Substitutions in a nanobody against an MmcQ/YjbR family protein

The starting design is a 123-residue nanobody that sits against a mostly helical face of an MmcQ/YjbR family DNA-binding protein from Hamadaea. All structures and binding effects here are computed, not measured.

Target: MSDAQTARRLGLELPEAEDHSSAGFVQLRVRGKQFAWTFLDRAEPSGPREPEINVLAIRCTAADKQALLASDAEKFFTTDHYRGFPAILVRLAKVDDDELRELLIEGWRCQVPKKLAKEFDARHGA

Starting design: QVQLVESGGGLVQAGGSLRLSCAASGSSDIFTRMGWYRQAPGKERELVAAILGDRLPLYADSVKGRFTISRDNAKNTVYLQMNSLKPEDTAVYYCNFGPLIDRGGGVEELDYWGKGTPVTVSS

Predicted structure:
């Protein structure tokens, strides 16, 4: 349903979002903090990490991560490496663009001051 | 400091409906999660439904298609419409609010829970 190019486009609609992506790798930041990035999986314990182009990591709170994981294992997952890390792994092919947009907003919200988030909500929450 | 007031629980026959509500008072400015969890005797507390931000509803598989979560931001209130209730839905239902706050150099999540409202579904 969605893909990495769509994730990049939707995330860049957010206030002050910065594109640090490279060929095939999504990396989105706001105020120097990343809120979405291509998951890099390690095939062997000591080997190089390889990109999973259809898997996007999105910053989230611990409680939101637990709710996402409990809601749909086809869409949302984690790994041992990510277990205590404040991000959720999203299978982009399993989510639609509206779901992805909302996930990106929440990741961005984790990285911005409350004032900026409130200004965004006032323009888009009506 | 946030206080959560739950209402709408009770006893209902299988196939029936209940509507739970939970209002936050004394709340901070931003809520990133509003939701409902439940705990049956002898079981772990589990997700029922949550709304992340304004528009992303999440549901446990066991309630999809039967329960609907919604929020009213003007009232800082989350609702759970529970239709087609089954005896397996019997539990204490807890509302949960997760506001984010600024702490200067970063954003911190707080985590508030209601006291719980019992729901009993008779067969």

Numbering runs sequentially along each chain, without an antibody scheme. The binder's framework Leu47 and CDR2 residues Leu52 and Leu58 cover the target helix from Asp64 to Ser71. On either side, binder Arg33 and Lys64 form salt bridges with target Asp64 and Asp72. CDR2 also meets a second helix around target Glu102, CDR3 reaches target Arg109 through Lys114, and CDR1 lies against target Lys114 and Lys118.

The first variant is L56G/L100F. Binder Leu56 rests on target Glu99, Glu102 and Leu103, and Leu100 on target Arg109. The variant is predicted to underperform the starting design by a wide margin. No reliable pose emerges. Glycine may remove useful packing, or phenylalanine may crowd its site.

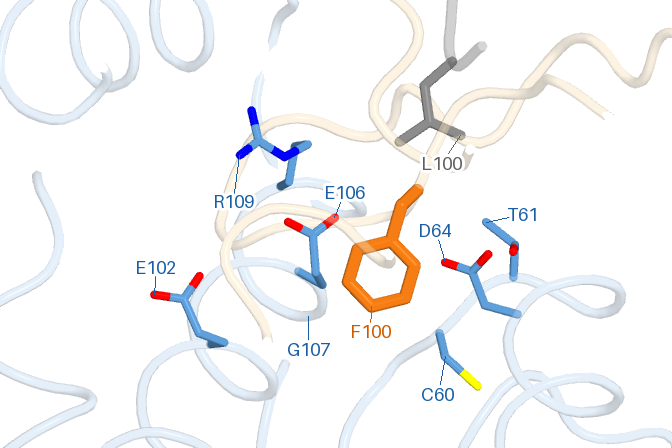
L100F is overlaid on the earlier pose near target Glu106 and Arg109, with the old side chain gray, the new one orange and target residues blue. In every panel, a dashed line is a polar contact in that particular model; the text follows the consensus of the predictions, so the two can differ.

In L58D/D102G, binder Leu58 starts against target Ala67, Leu68 and Ser71, while Asp102 touches target Pro113 and hydrogen-bonds to the backbone of Lys114. Predicted affinity is severely compromised. The binder cannot be placed with confidence, perhaps because a charge lands on a largely nonpolar patch while an anchoring side chain disappears.

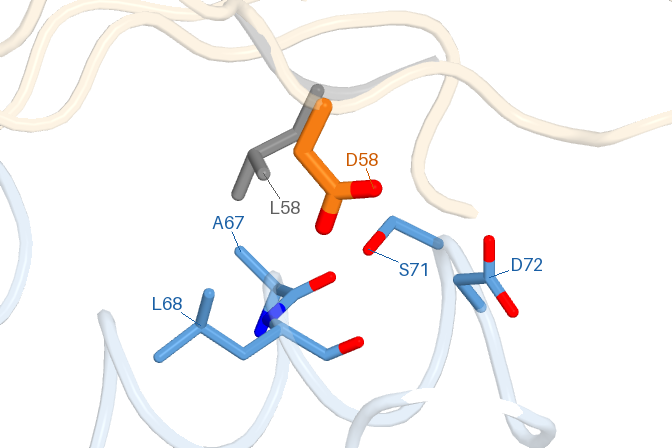
L58D is overlaid on the earlier pose beside target Ala67, Leu68 and Ser71.

D111N changes a CDR3 aspartate with no steady target contact. Against the starting design, this variant wins on predicted affinity and becomes the best design so far. The asparagine has no steady partner either, so contacts do not explain the gain.

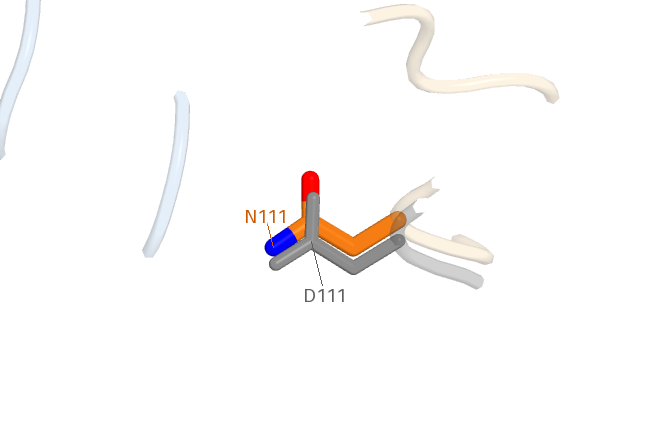
D111N is shown with no target residue close enough to draw.

L58F/D102W puts aromatic rings where the binder meets target Ala67, Leu68 and Ser71 and bonds to the Lys114 backbone. With both in place, the binder is expected to bind far worse than the best design so far. No dependable pose is found, and either ring may be too bulky for its site.

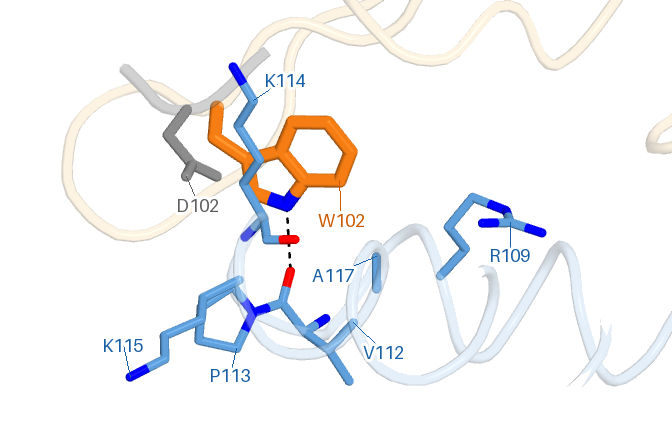
D102W is shown near target Val112, Pro113 and Lys114.

D29Y/I30T alters CDR1, where Asp29 forms salt bridges with target Lys114 and Lys118, and Ile30 leans on those lysines and Ala117. Taking on this pair improves modelled binding, and it is carried forward with D111N. Binder Tyr29 has no steady contact, and Thr30 only grazes target Lys118 and Asp121. The salt bridges therefore seem dispensable, though the new contacts offer no reason for the improvement.

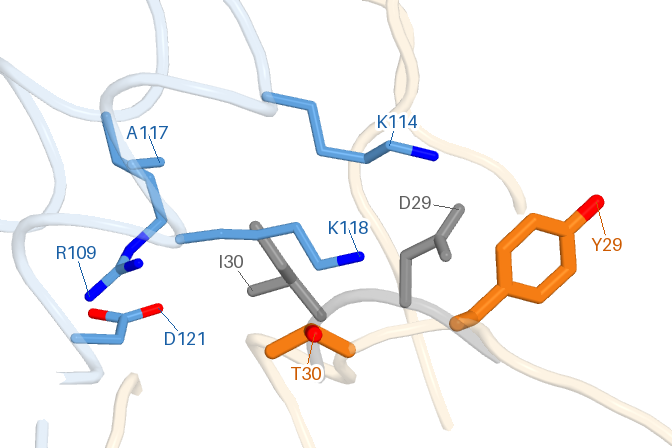
D29Y/I30T is shown near target Lys114, Lys118 and Asp121.

D54T replaces a CDR2 aspartate that touches Ala126, the target's last residue. It is predicted to fall far short of the best design so far. The threonine makes no steady contact, the pose shifts, and binder Leu56 loses its packing against target Glu99. Removing the charge or adding a branch near the backbone may disturb the loop.

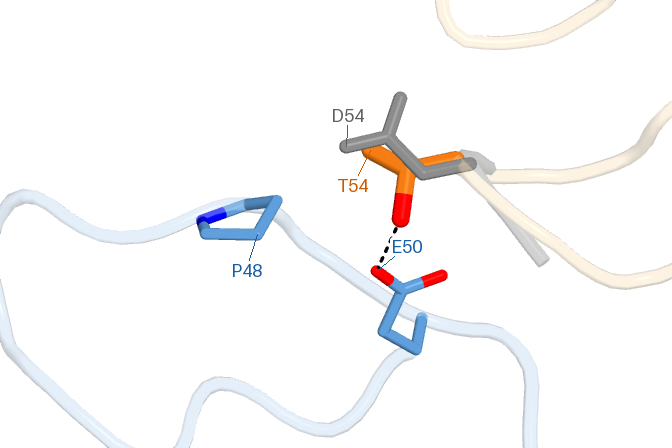
D54T is shown near target Pro48 and Glu50, with the old binder overlaid on the new pose.

D54E/P99V lengthens that same aspartate beside target Ala126 and replaces a CDR3 proline that has no steady contact. Predicted affinity improves, and both substitutions join the best design so far. Binder Glu54 just brushes target Glu102, and Val99 finds no lasting partner. Set beside D54T, this suggests that position 54 suits an acidic side chain, but the gain could come from either substitution.

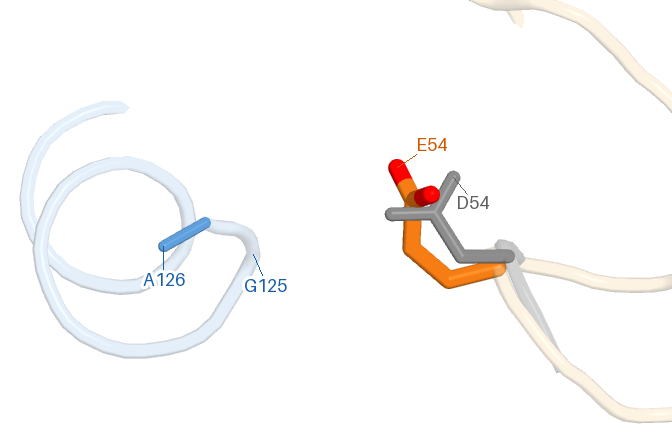
D54E is shown near target Gly125 and Ala126.

G106N adds a side chain to a CDR3 glycine that lightly touches target Lys33. The variant roughly ties with the best design so far on computed affinity and is not kept. Asparagine makes the same glancing contact, suggesting room at this edge but little for an amide to gain.

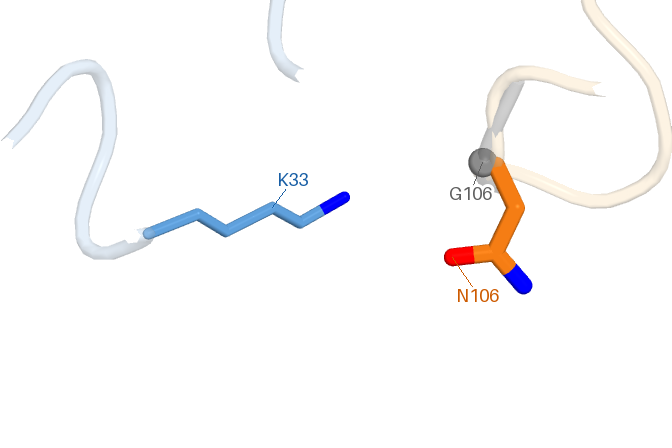
G106N is shown beside target Lys33.

D102M/N111W replaces binder Asp102, which holds target Pro113 and Lys114, and Asn111, which now skims target Ala63. With this pair in place, the binder is expected to bind much worse. Methionine keeps the Pro113 contact, tryptophan settles on Ala63, and binder Thr32 gains packing against target Arg109. These contacts may fail to repay the lost hydrogen bond to the target's Lys114 backbone.

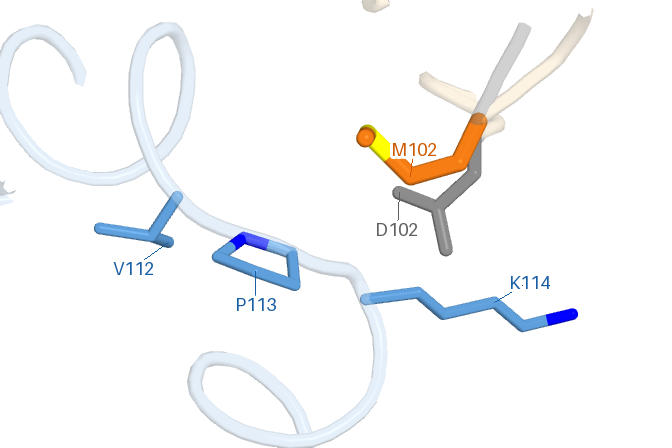
D102M is shown beside target Val112, Pro113 and Lys114.

R55H/L56S changes neighbors in CDR2. Arg55 now forms a salt bridge with target Glu102, and Leu56 lies across target Glu99, Glu102 and Leu103. Were the binder to adopt both, the predicted result would be a large loss of binding. The pose is uncertain. Histidine is mostly uncharged and serine is small and polar, so both charge pairing and packing probably suffer.

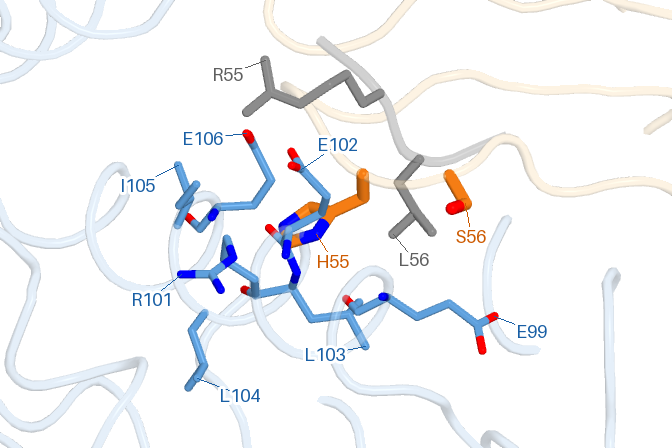
R55H/L56S is overlaid on the earlier pose near target Glu99, Glu102 and Leu103.

L56N/V107I replaces the same leucine, along with binder Val107, which rests on target Cys110. In the prediction, it greatly underperforms the best design so far. The binder sits differently, with Asn56 grazing target Ile53. Binder Ile107 packs against target Gln27, Trp37 and Leu40, and its backbone hydrogen-bonds to Gln27 and Gln34. Every variant that removes Leu56 fares badly, which suggests its nonpolar bulk helps seat the binder, although none changes it alone.

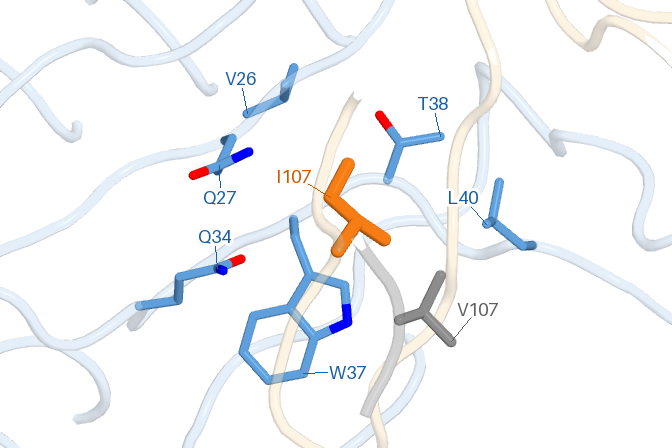
V107I is shown near target Gln27, Gln34 and Trp37, with the old binder overlaid on the new pose.

G53K/R55T alters binder Gly53, in faint contact with target Glu106, and Arg55, the partner of target Glu102. Computed affinity is heavily compromised, and no convincing pose appears. Lysine might seem suited to this acidic helix, but the loop may lack room for it, and threonine cannot preserve the salt bridge.

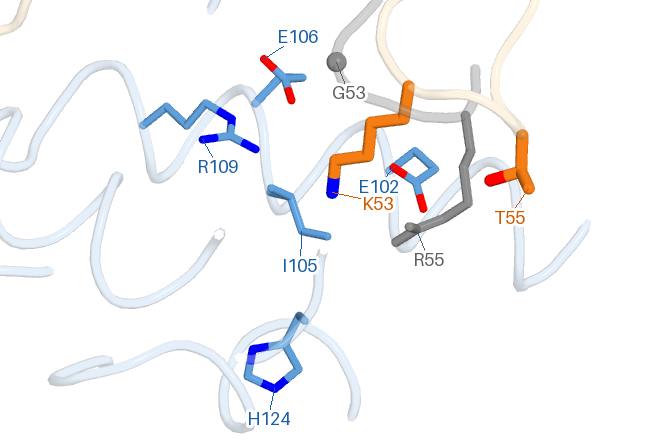
G53K/R55T is overlaid on the earlier pose near target Glu102 and Glu106.

D102Y/E109V removes two CDR3 acids. Asp102 bonds to the target's Lys114 backbone, while binder Glu109 hydrogen-bonds to target Thr61, close to the like charge of Asp64. The variant loses to the best design so far on predicted affinity. Tyrosine spreads over target Val112, Pro113 and Lys114, valine touches Thr61, and the backbone of binder Gly105 bonds to target Lys33. Both original hydrogen bonds are gone, which may outweigh the new contacts and any relief from repulsion.

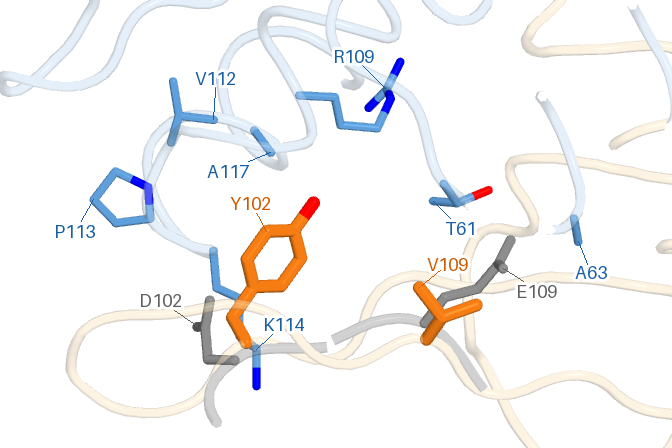
D102Y/E109V is shown near target Thr61, Pro113 and Lys114.

R33E/G106Q reverses the charge of binder Arg33, which touches target Ala63 and pairs with Asp64, and enlarges binder Gly106 beside target Lys33. With these changes, the binder is expected to bind far worse. It takes a different pose, where the glutamate pairs with target Arg42 and touches His81, and the glutamine bonds to target Arg29 and the Gly32 backbone. Since position 106 tolerates asparagine, repulsion between the new glutamate and target Asp64 is the likelier cause.

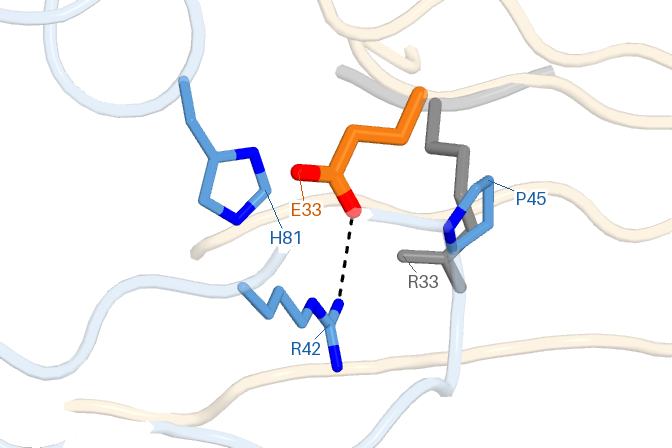
R33E is shown near target Arg42 and His81, with the old binder overlaid on the new pose.

S28N/L110Y changes a CDR1 serine and a CDR3 leucine, neither in steady contact with the target. Were the binder to take them on, predicted binding would stay about the same, and they are not carried forward. The new side chains also lack steady contacts, which probably explains why they matter little.

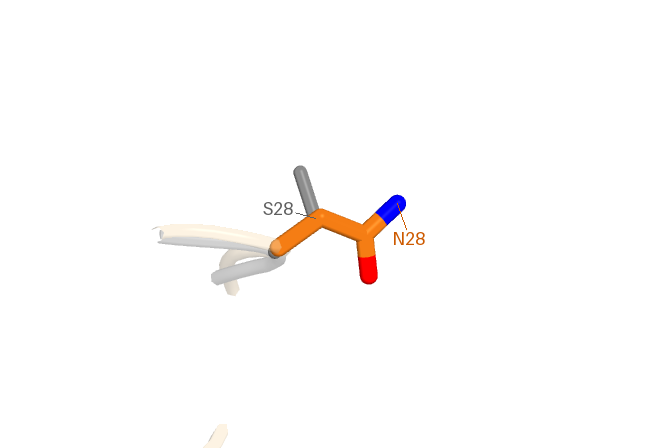
S28N is shown with no target residue near enough to draw.

L52G removes the binder side chain that lies on target Asp64 and Leu68. Its predicted standing is far below the best design so far, with no trustworthy pose. This substitution comes alone, so the loss belongs to position 52. Glycine probably leaves a gap against the helix and may also loosen CDR2.

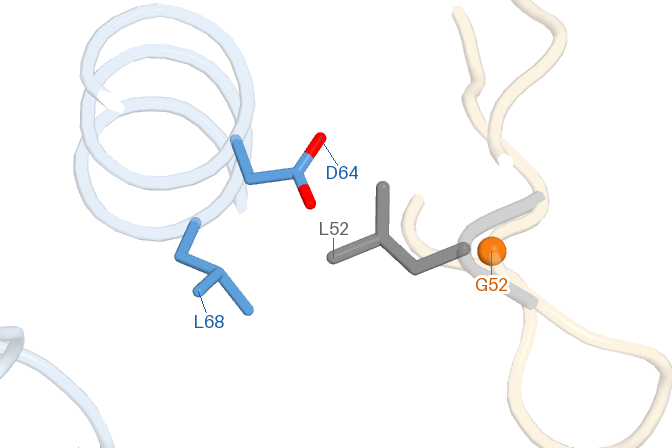
L52G is overlaid on the earlier pose beside target Asp64 and Leu68.

The best design overall carries D29Y/I30T/D54E/P99V/D111N. It is predicted to bind far better than the starting design, with a confidently modelled interface.

Final design: QVQLVESGGGLVQAGGSLRLSCAASGSSYTFTRMGWYRQAPGKERELVAAILGERLPLYADSVKGRFTISRDNAKNTVYLQMNSLKPEDTAVYYCNFGVLIDRGGGVEELNYWGKGTPVTVSS

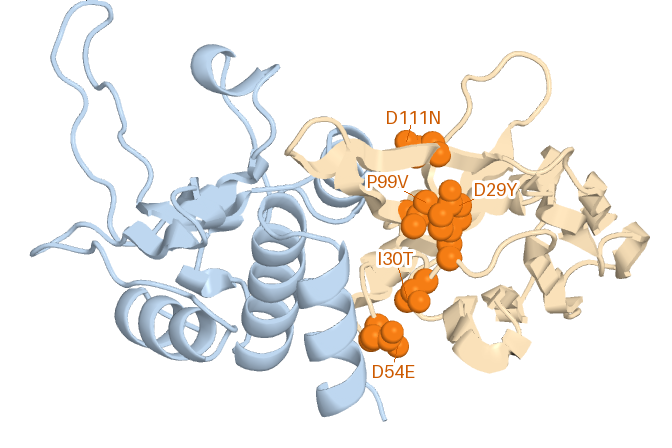
The final complex shows the target in pale blue and the binder in pale orange, with side chains that differ from the start as orange spheres.

For this target, the predictions favor leucines at binder positions 52 and 58 against the helix around target Leu68, and at 56 against the helix around target Leu103. They favor positive charge at binder positions 33 and 55, facing target Asp64 and Glu102, and hydrogen-bonding side chains at 102 and 109, facing the target's Lys114 backbone and Thr61. Only Leu52 is tested alone, so the other preferences are inferred from paired substitutions. Binder Leu47, Lys64, Leu100 and Val107 complete the interface, with the first two never varied.

The predicted gains come from the margins, where the new side chains make little contact. The predictions thus favor exploring those margins while keeping an acid at binder position 54. They argue against shrinking the central leucines or making them polar, removing the positive charges that face the target's acids, and trading the hydrogen bond of binder Asp102 for bulk.